# Mutations in an antibody Fv modelled against an Hfq-related RNA-binding protein

The target is an Hfq-related RNA-binding protein from an unclassified Chamaesiphon.

Target sequence: MSELDVNLPSTRQTQGSIKDKIEVSIKLLTGDVFVGRIVWQDPQCLFFTDTNDRKTLISRRAIAYIQYQ

Starting Fv, with heavy (HC) and light (LC) chains each numbered sequentially: VH: EVKLVESGGGLVKPGGSLKLSCAASGFTFSDYWMSWVRQSPEKRLEWVAEVNSKGNKKYYPDTVTGRFTISRDNAKNILYLEMSSLRSEDTAMYYCTREDTDPRGNQFIQYWGQGTLVTVSA VL: DILLTQSPASLSASVGETVTITCRASENVYFFLAWYQQKQGKSPQLLVYNANKLAEGVPSRFSGSGSDTQFSLKINTLQPEDFGTYYCQHNLLNPWTFGGGTKLEIK

Here is the predicted structure of the unmutated complex.
């Protein structure tokens, strides 16, 4: 498993959103949309919690895009 | 060198109020979330407040919600904790702390001040 | 709130011994656990973050391990300066909570 590449702008953007507890919208390739915040990240996944405290581990490979507020 | 210097502790009666200050130097204060952690006479550690880098998001545990207010002055590099309706169980050493975050989102307390003692007794 | 239970509460050991302190979380905290050392009369200092990463300047005789709900801090070849109190702390969700501490004393 590769390490998280801290030099990527996307990694730093996500780190900032975790630190500041910013609300994001994640669109999956399936068409599903998740609204909430990213709690942590690793090379493969984002750990996400919505406004109802539902926790979802989202595979990065399934993400179409992330909208940061 | 990172320095966090707390002040404003003292002896206060139950129901009273105090305002703690923490002077920060050696880093860009406005880039970091800051927090207060207290240590009871029994040596138990408790997080009691945190504020984001801009100062507009503040978080507290239930033990102090409604009684404590964290704030910051980024122009002066000072962190504050206003405490009201103080009780004997608020007696503790109060530490100013700087939070750091790693790329995965793991938050931890990288730096602690020396503490300021608050004693609440009749 | 996520509760952290440390064991033992106190431990006596001699210089040169190897000791292990444990921390159990009431809920899964993944790797989001830190260890702090507090020497008598001083403020706490970070030893380990992210469960197993040593903070800058911490000697390699310290090591953290574990994940999810079970964590350990191991101190190899104790030195006189290692005596004090050790705290674990999770940082996954607010409120951050600390373990009750493990006091390590000279035998």
């Amino acid at each position: 498993m590769s390490e998280l590449d801290v030099n990527l702008p996307s990694t730093r953007q996500t780190q900032g959103s975790i630190k500041d507890k910013i609300e994001v919208s994640i669109k999956l390739l399936t068409g599903d949309v998740f609204v909430g915040r990213i709690v942590w990240q690793d090379p493969q996944c984002l750990f996400f919690t919505d406004t109802n405290d539902r926790k979802t581990l989202i595979s990065r490979r399934a993400i179409a895009y992330i909208q940061y507020q | 060198e990172v320095k966090l210097v707390e002040s404003g502790g003292g002896l206060v009666k139950p129901g009273g109020s105090l305002k703690l200050s923490c002077a920060a130097s050696g880093f860009t204060f406005s880039d970091y979330w800051m927090s207060w952690v207290r240590q009871s006479p029994e040596k138990r550690l408790e997080w009691v407040a945190e504020v984001n880098s801009k100062g507009n998001k503040k978080y507290y545990p239930d033990t102090v919600t409604g009684r404590f207010t964290i704030s910051r002055d980024n122009a002066k590099n000072i962190l504050y904790l206003e405490m009201s309706s103080l009780r004997s169980e608020d007696t503790a050493m109060y530490y100013c702390t700087r939070e750091d975050t790693d790329p995965r989102g793991n938050q931890f307390i990288q730096y602690w001040g020396q503490g300021t003692l608050v004693t609440v007794s009749a | 709130d996520i509760l952290l239970t440390q064991s033992p509460a106190s431990l006596s050991a001699s210089v040169g011994e190897t000791v292990t302190i444990t921390c159990r979380a009431s809920e899964n905290v993944y790797f989001f656990l830190a260890w702090y050392q507090q020497k008598q009369g001083k403020s706490p200092q970070l030893l380990v973050y992210n469960a197993n990463k040593l903070a800058e300047g911490v000697p390699s005789r310290f090591s953290g391990s574990g994940s999810d709900t079970q964590f350990s801090l191991k101190i190899n070849t104790l030195q006189p300066e290692d005596f004090g109190t050790y705290y674990c702390q999770h940082n996954l969700l607010n409120p951050w909570t600390f373990g009750g501490g493990t006091k390590l004393e000279i035998k």

None of these binders has been made or assayed; all structures and binding effects are predictions.

## LC CDR3 and the basic patch

Carrying LC N94E, the Fv is predicted to bind more strongly than the starting design. The starting Fv cannot be placed reliably on the target, whereas the mutant docks with LC E94, in CDR3, forming salt bridges to target K21 and R37. A carboxylate between these basic side chains plausibly supplies an anchor that the neutral amide cannot. This mutant becomes the running best.

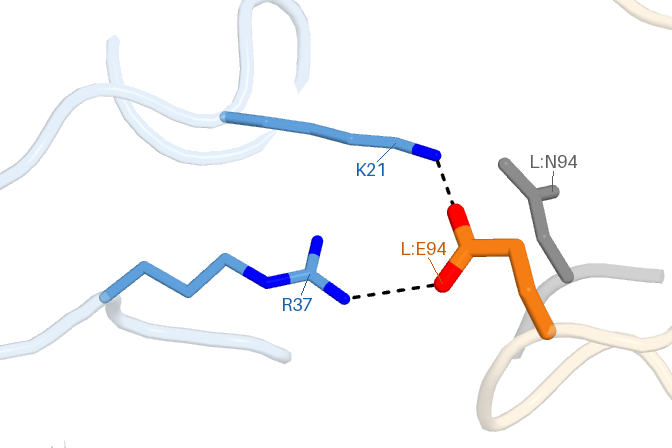
LC N94E beside target K21 and R37, with the old side chain gray, the new one orange and target residues blue. Only one of the repeated predictions is pictured each time, with dashes for its possible hydrogen bonds; the text follows the consensus of the predictions, so the two can differ.

The predicted outcome of LC E94Y is a loss of binding. Tyrosine cannot form the salt bridges to target K21 and R37, and the pose becomes uncertain again, suggesting that this site needs charge more than bulk. LC E94 stays.

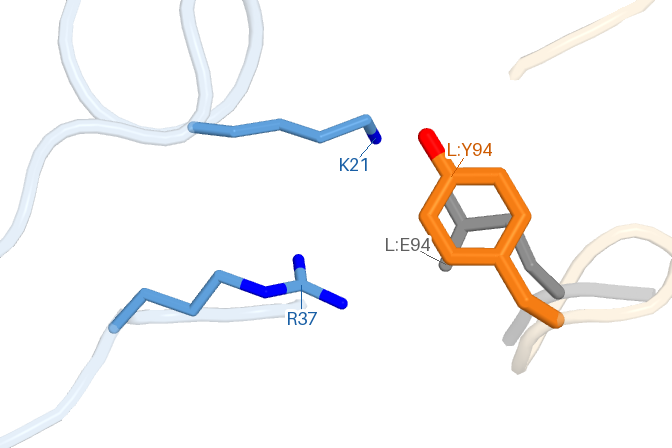
LC E94Y beside target K21 and R37.

For the mutant combining HC R104D and LC E94Q, predicted binding deteriorates sharply. In the running best, HC R104 in CDR3 makes a main-chain hydrogen bond with target Q41; the mutant has no dependable pose. Glutamine keeps the shape of LC E94 without its charge, a likely cost, although the charge reversal at HC 104 may also contribute.

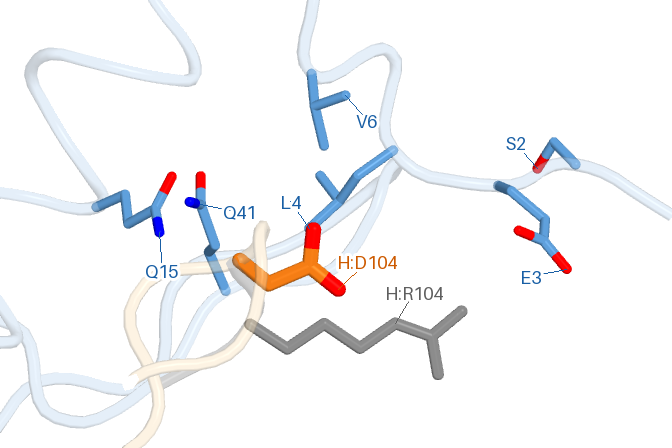
HC R104D, laid onto the earlier design's pose, with target S2, E3, L4, V6, Q15 and Q41.

Together, HC E50T, HC Y59W, HC R104H and LC F31Y destabilize the modelled complex. Beforehand, target K21 forms a salt bridge with HC E50 and rests against HC Y59, both in CDR2, while LC F31 has no consistent partner. Disturbing the surroundings of that lysine may explain the loss, but the mutant's placement is unresolved and no mutation can be singled out.

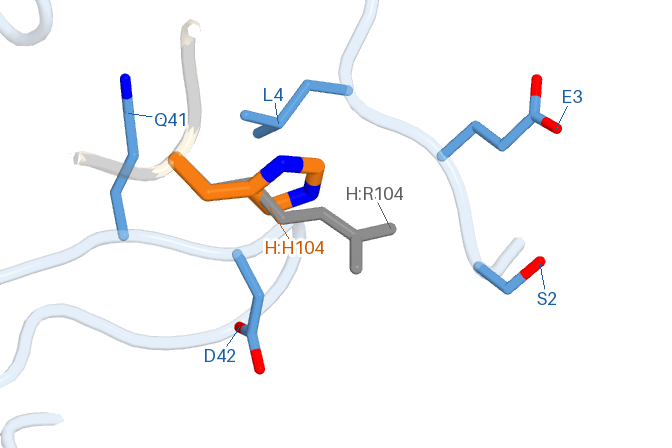
HC R104H near target S2, E3, L4, Q41 and D42.

## The target's strands and residues 19 to 21

Carrying LC L93F, the Fv is expected to bind about as well as the running best. Leucine at this CDR3 position lies against target V39 and K55, and phenylalanine also reaches target F47. The added nonpolar contact brings no evident benefit, so leucine is kept.

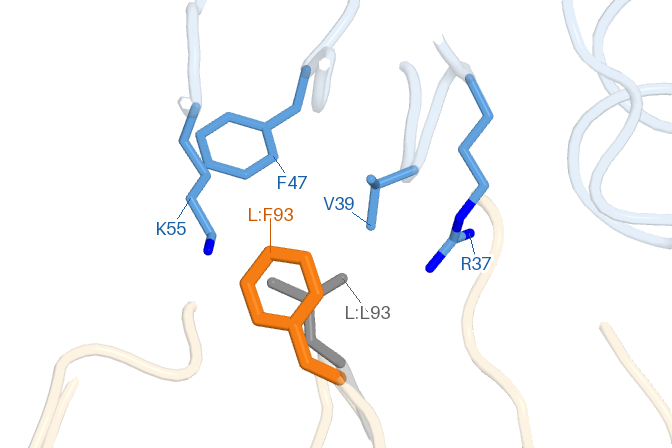
LC L93F with target R37, V39, F47 and K55.

The computed outcome of HC K57D with LC L92M is weaker binding. LC L92 only grazes target V39 and W40, whereas methionine settles against target F47. In HC CDR2, however, aspartate loses the hydrogen bonds that lysine donates to the backbone of target D20 and K21. That loss may outweigh the new packing, and neither mutation is retained.

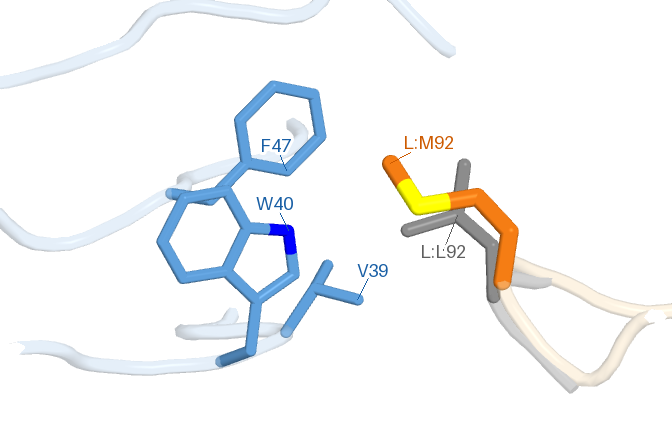
LC L92M with target V39, W40 and F47.

For the HC W33Q and LC L92Y mutant, predicted binding deteriorates. Glutamine in HC CDR1 preserves a hydrogen bond to the target K19 backbone but gives up the indole's packing across target K19, D20 and K21. LC Y92 now meets target F47 and K55, and HC N52 and S53 engage target D20, while HC K57 loses its hydrogen bonds and LC Y30 leaves target W40. The new contacts apparently fail to compensate.

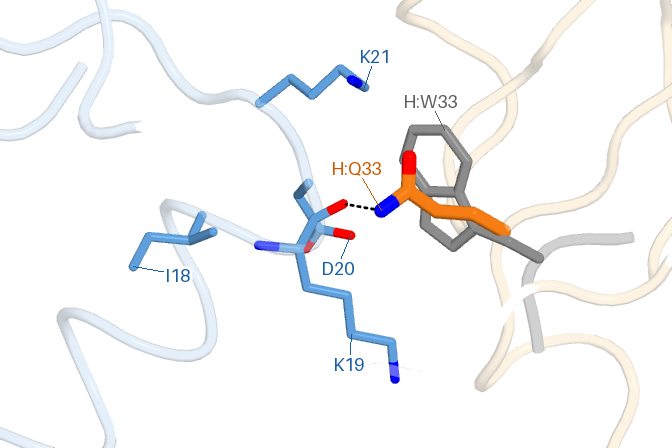
HC W33Q with target I18, K19, D20 and K21.

## HC CDR3 and the surface around target W40

HC D102S and HC R104T together stabilize the predicted complex. HC D102 only brushes target Q15, and serine has no persistent contact. HC T104 packs against target L4 while still hydrogen bonding to target Q41 through its backbone. Along the loop, HC T101 gains packing with target K19, and HC G105 and N106 bond to the backbone of target K19 and V39, respectively, although HC P103 leaves target V6. The smaller side chains may let the loop seat better. Both enter the running best.

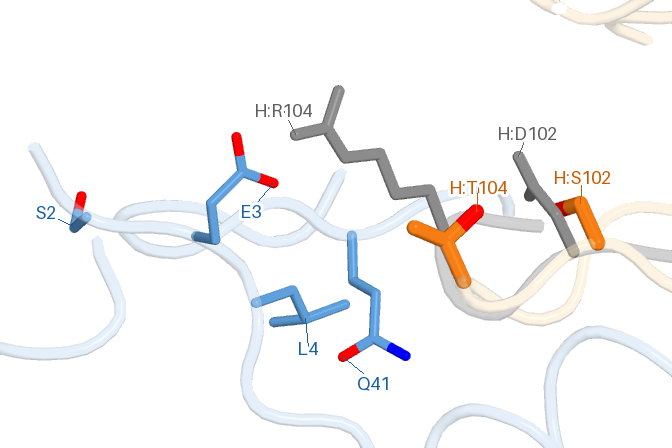
HC R104T and D102S with target S2, E3, L4 and Q41.

Carrying HC S53N and HC G105I, the Fv is predicted to be a much weaker binder. HC 53 merely trades a glancing contact with target K19 for one with D20. Isoleucine at HC 105 loses glycine's main-chain bond to target K19 and only skims target I18, V39 and W40. Hydrogen bonds from HC W33, K57 and P103 also disappear, suggesting that the branched side chain may displace the loop and its neighbours.

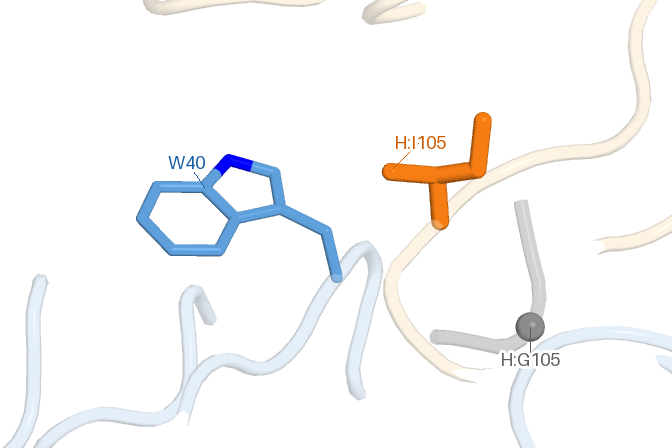
HC G105I near target W40, with the old binder laid onto the new pose.

The predicted outcome of LC F32M with LC N91S is a gain in binding. Both phenylalanine and methionine at LC 32, in CDR1, lie against target W40, and neither residue at LC 91 holds a target contact, so local contacts do not explain the gain. HC CDR3 rearranges: HC T101 bonds to target Q15 and HC P103 packs against target V6 and Q15, while earlier hydrogen bonds from HC P103, G105 and N106 lapse. Both mutations are carried forward.

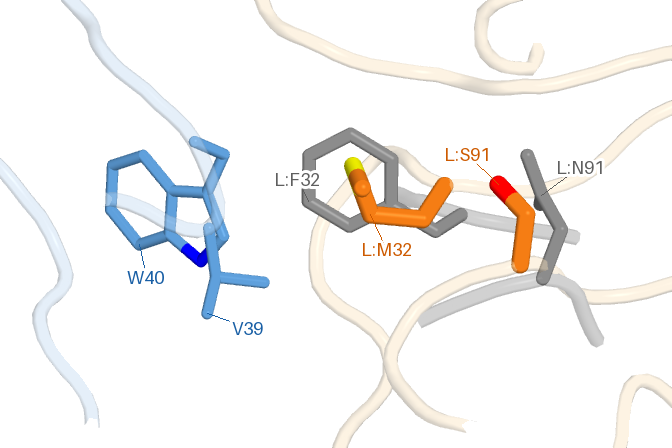
LC F32M and N91S with target V39 and W40.

For the mutant with HC D31E, HC S53L, HC S102D and LC E94F, computed binding falls steeply. In the running best, the HC D31 backbone bonds to target K19, and HC S53 and S102 are marginal contacts. The mutant has no well-defined pose. Removing the LC E94 salt bridges fits the earlier losses at that position, though the other mutations may add to the effect.

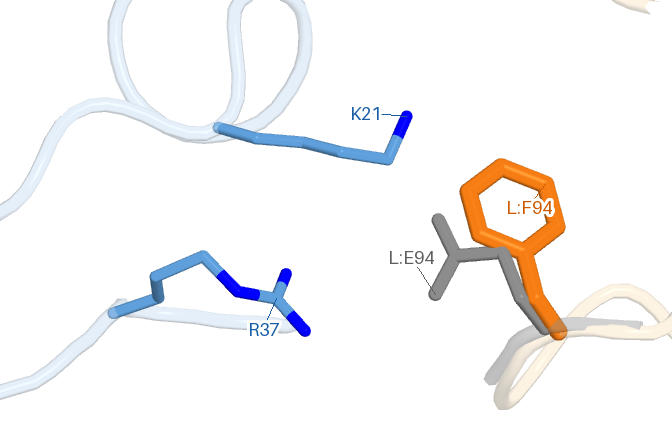
LC E94F beside target K21 and R37.

HC T101W with HC S102N destabilizes the modelled complex. Tryptophan still packs against target K19 but lacks threonine's backbone hydrogen bond to target Q15, which HC 102 only grazes before and after. The larger side chain may pull the main chain out of bonding position.

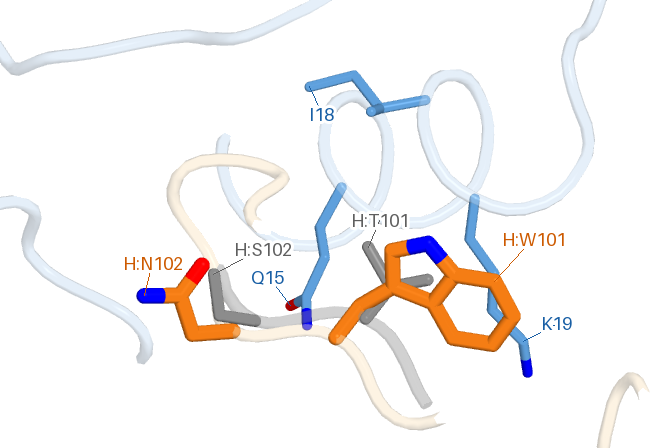
HC T101W and S102N with target Q15, I18 and K19.

Carrying HC S53G and LC M32F, the Fv is expected to bind far more weakly than the running best. The restored phenylalanine still meets target W40, and glycine loses only a slight contact with target K19. The cost seems indirect: HC W33 exchanges its packing with target K19 and its bond to D20 for a bond to the K19 backbone, and HC T101 releases target Q15.

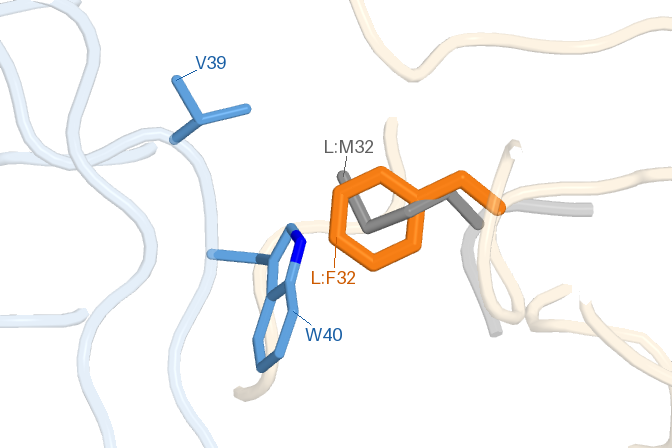
LC M32F with target V39 and W40.

The predicted outcome of HC N106Q is no real change in binding. Neither amide holds a lasting target contact in this background, which fits the neutral result. The running best keeps asparagine.

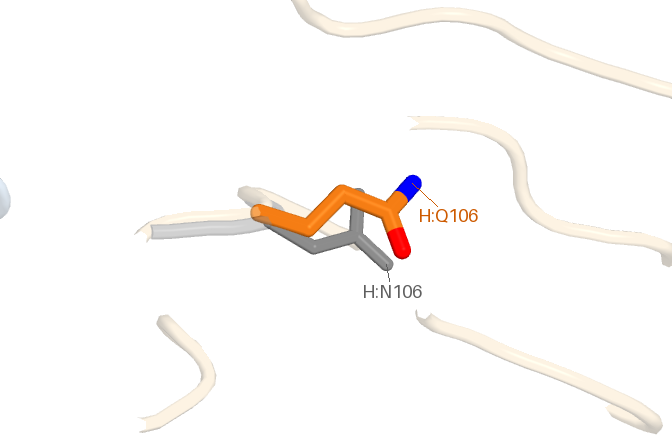
HC N106Q, with no target residue close enough to be drawn.

## Contacts at target L4, K21 and Q41

For the HC S102R and HC T104I mutant, predicted binding deteriorates markedly. Arginine, like serine, scarcely reaches target Q15. Isoleucine packs against target L4 and P43, but the main-chain bond with target Q41 passes from HC 104 to HC G105. HC N106 gains packing with target W40, HC T101 bonds to target Q15 without using its own backbone, and HC K57 releases target K21. The loop appears to slip into a less favorable register.

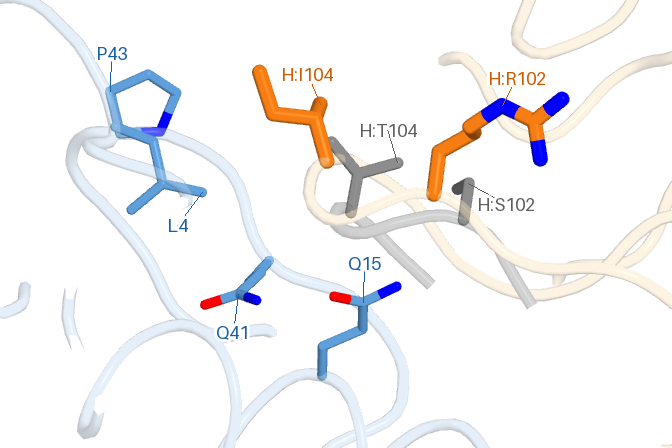
HC T104I and S102R with target L4, Q15, Q41 and P43.

Combining HC W33H, HC E50I, LC K53V and LC E94Q greatly destabilizes the predicted complex. Histidine still engages target K19 and D20 but no longer covers K21, and LC 53 has no regular partner in either form. The salt bridges from HC E50 and LC E94 vanish, along with contacts from HC K57 to target D20 and LC L93 to target V39. Leaving target K21 and R37 without countercharges is a likely cause.

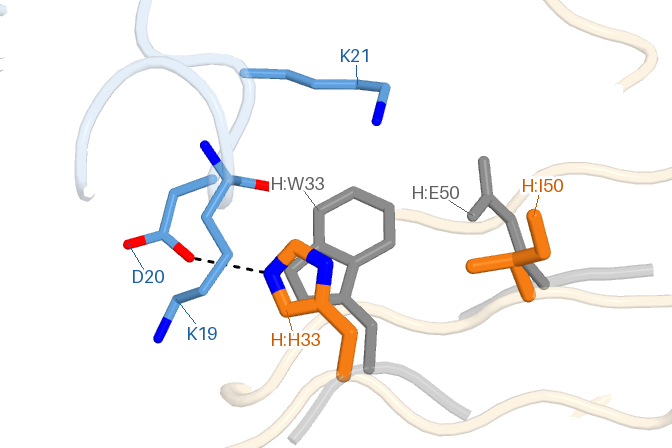
HC W33H and E50I with target K19, D20 and K21.

Carrying HC T104Y, HC N106Q, LC L93Q and LC W96P, the Fv is predicted to be a stronger binder. Tyrosine keeps the packing with target L4 and the main-chain bond with Q41, and adds a hydrogen bond to the target L4 backbone and packing against D42. HC 106 and LC 96 remain without stable contacts. LC Q93 leaves target V39 and only brushes K55, and HC K57 loses its bond to target K21. The tyrosine's reach and polar tip offer the most visible explanation, though its effect is not isolated. All four mutations join the running best.

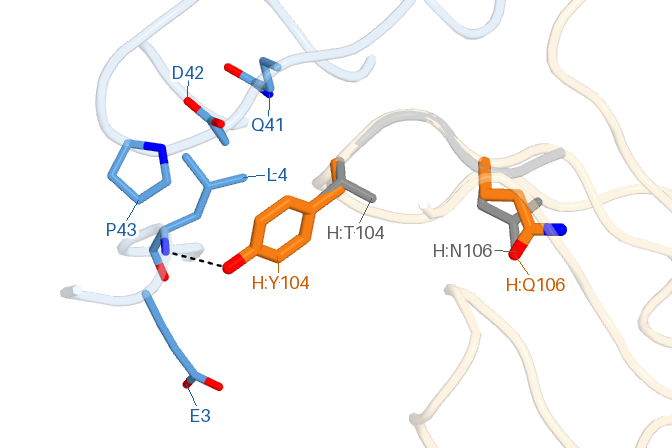
HC T104Y and N106Q with target E3, L4, Q41, D42 and P43.

The computed outcome of HC T101P with HC Y104R is a loss of binding. Proline stays against target K19 but loses the backbone bond to target Q15, perhaps because its ring constrains the main chain, and HC P103 also leaves Q15. Arginine retains the target L4 packing and Q41 bond but lacks tyrosine's additional contacts. Neither mutation is kept.

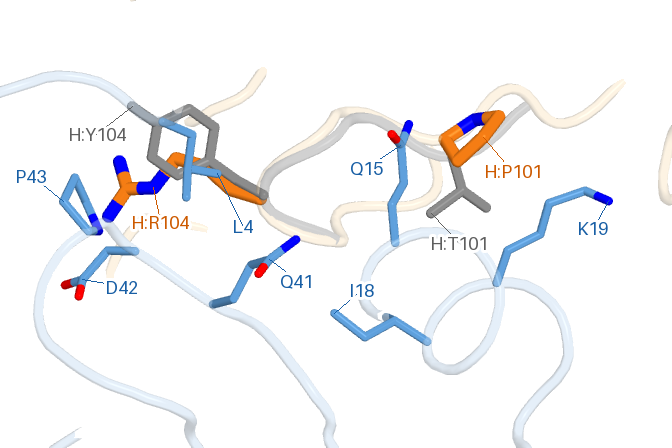
HC Y104R and T101P with target L4, Q15, I18, K19, Q41, D42 and P43.

## The whole interface

The best design overall carries HC D102S, R104Y and N106Q with LC F32M, N91S, L93Q, N94E and W96P. It has a confidently modelled interface and is predicted to bind far better than the starting Fv.

Final sequence: VH: EVKLVESGGGLVKPGGSLKLSCAASGFTFSDYWMSWVRQSPEKRLEWVAEVNSKGNKKYYPDTVTGRFTISRDNAKNILYLEMSSLRSEDTAMYYCTREDTSPYGQQFIQYWGQGTLVTVSA VL: DILLTQSPASLSASVGETVTITCRASENVYFMLAWYQQKQGKSPQLLVYNANKLAEGVPSRFSGSGSDTQFSLKINTLQPEDFGTYYCQHSLQEPPTFGGGTKLEIK

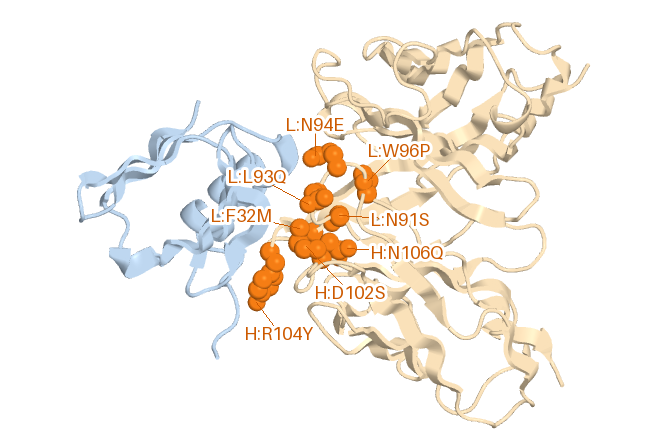
The final complex, with the target pale blue, the binder pale orange and side chains that differ from the start as orange spheres.

The predictions favor, most clearly, acidic side chains facing target K21 and R37. LC E94 pairs with both, while HC E50 adds charge and HC W33 and Y59 add aromatic packing around target K21. Every mutant that replaces LC E94 with a neutral residue is predicted to bind more weakly.

In HC CDR3, they favor side chains compatible with backbone hydrogen bonds to target Q15 and Q41: threonine at 101, a small serine at 102, proline at 103 and glycine at 105, with tyrosine at 104 reaching target L4 and D42. Target W40 is met by the aromatic and nonpolar LC Y30, F31 and M32, and LC K53 pairs with target E3 in the final model. These preferences rest on combined mutations or on modelled contacts alone, so they are less certain.

The predictions disfavor removing the acids or the tryptophan around target K21, and placing bulky residues at HC 101, 102 or 105. Extra packing against target F47 from LC 92 or 93 brings no predicted gain in the mutants examined, so added nonpolar contact is best sought where it leaves the salt bridges and backbone hydrogen bonds intact.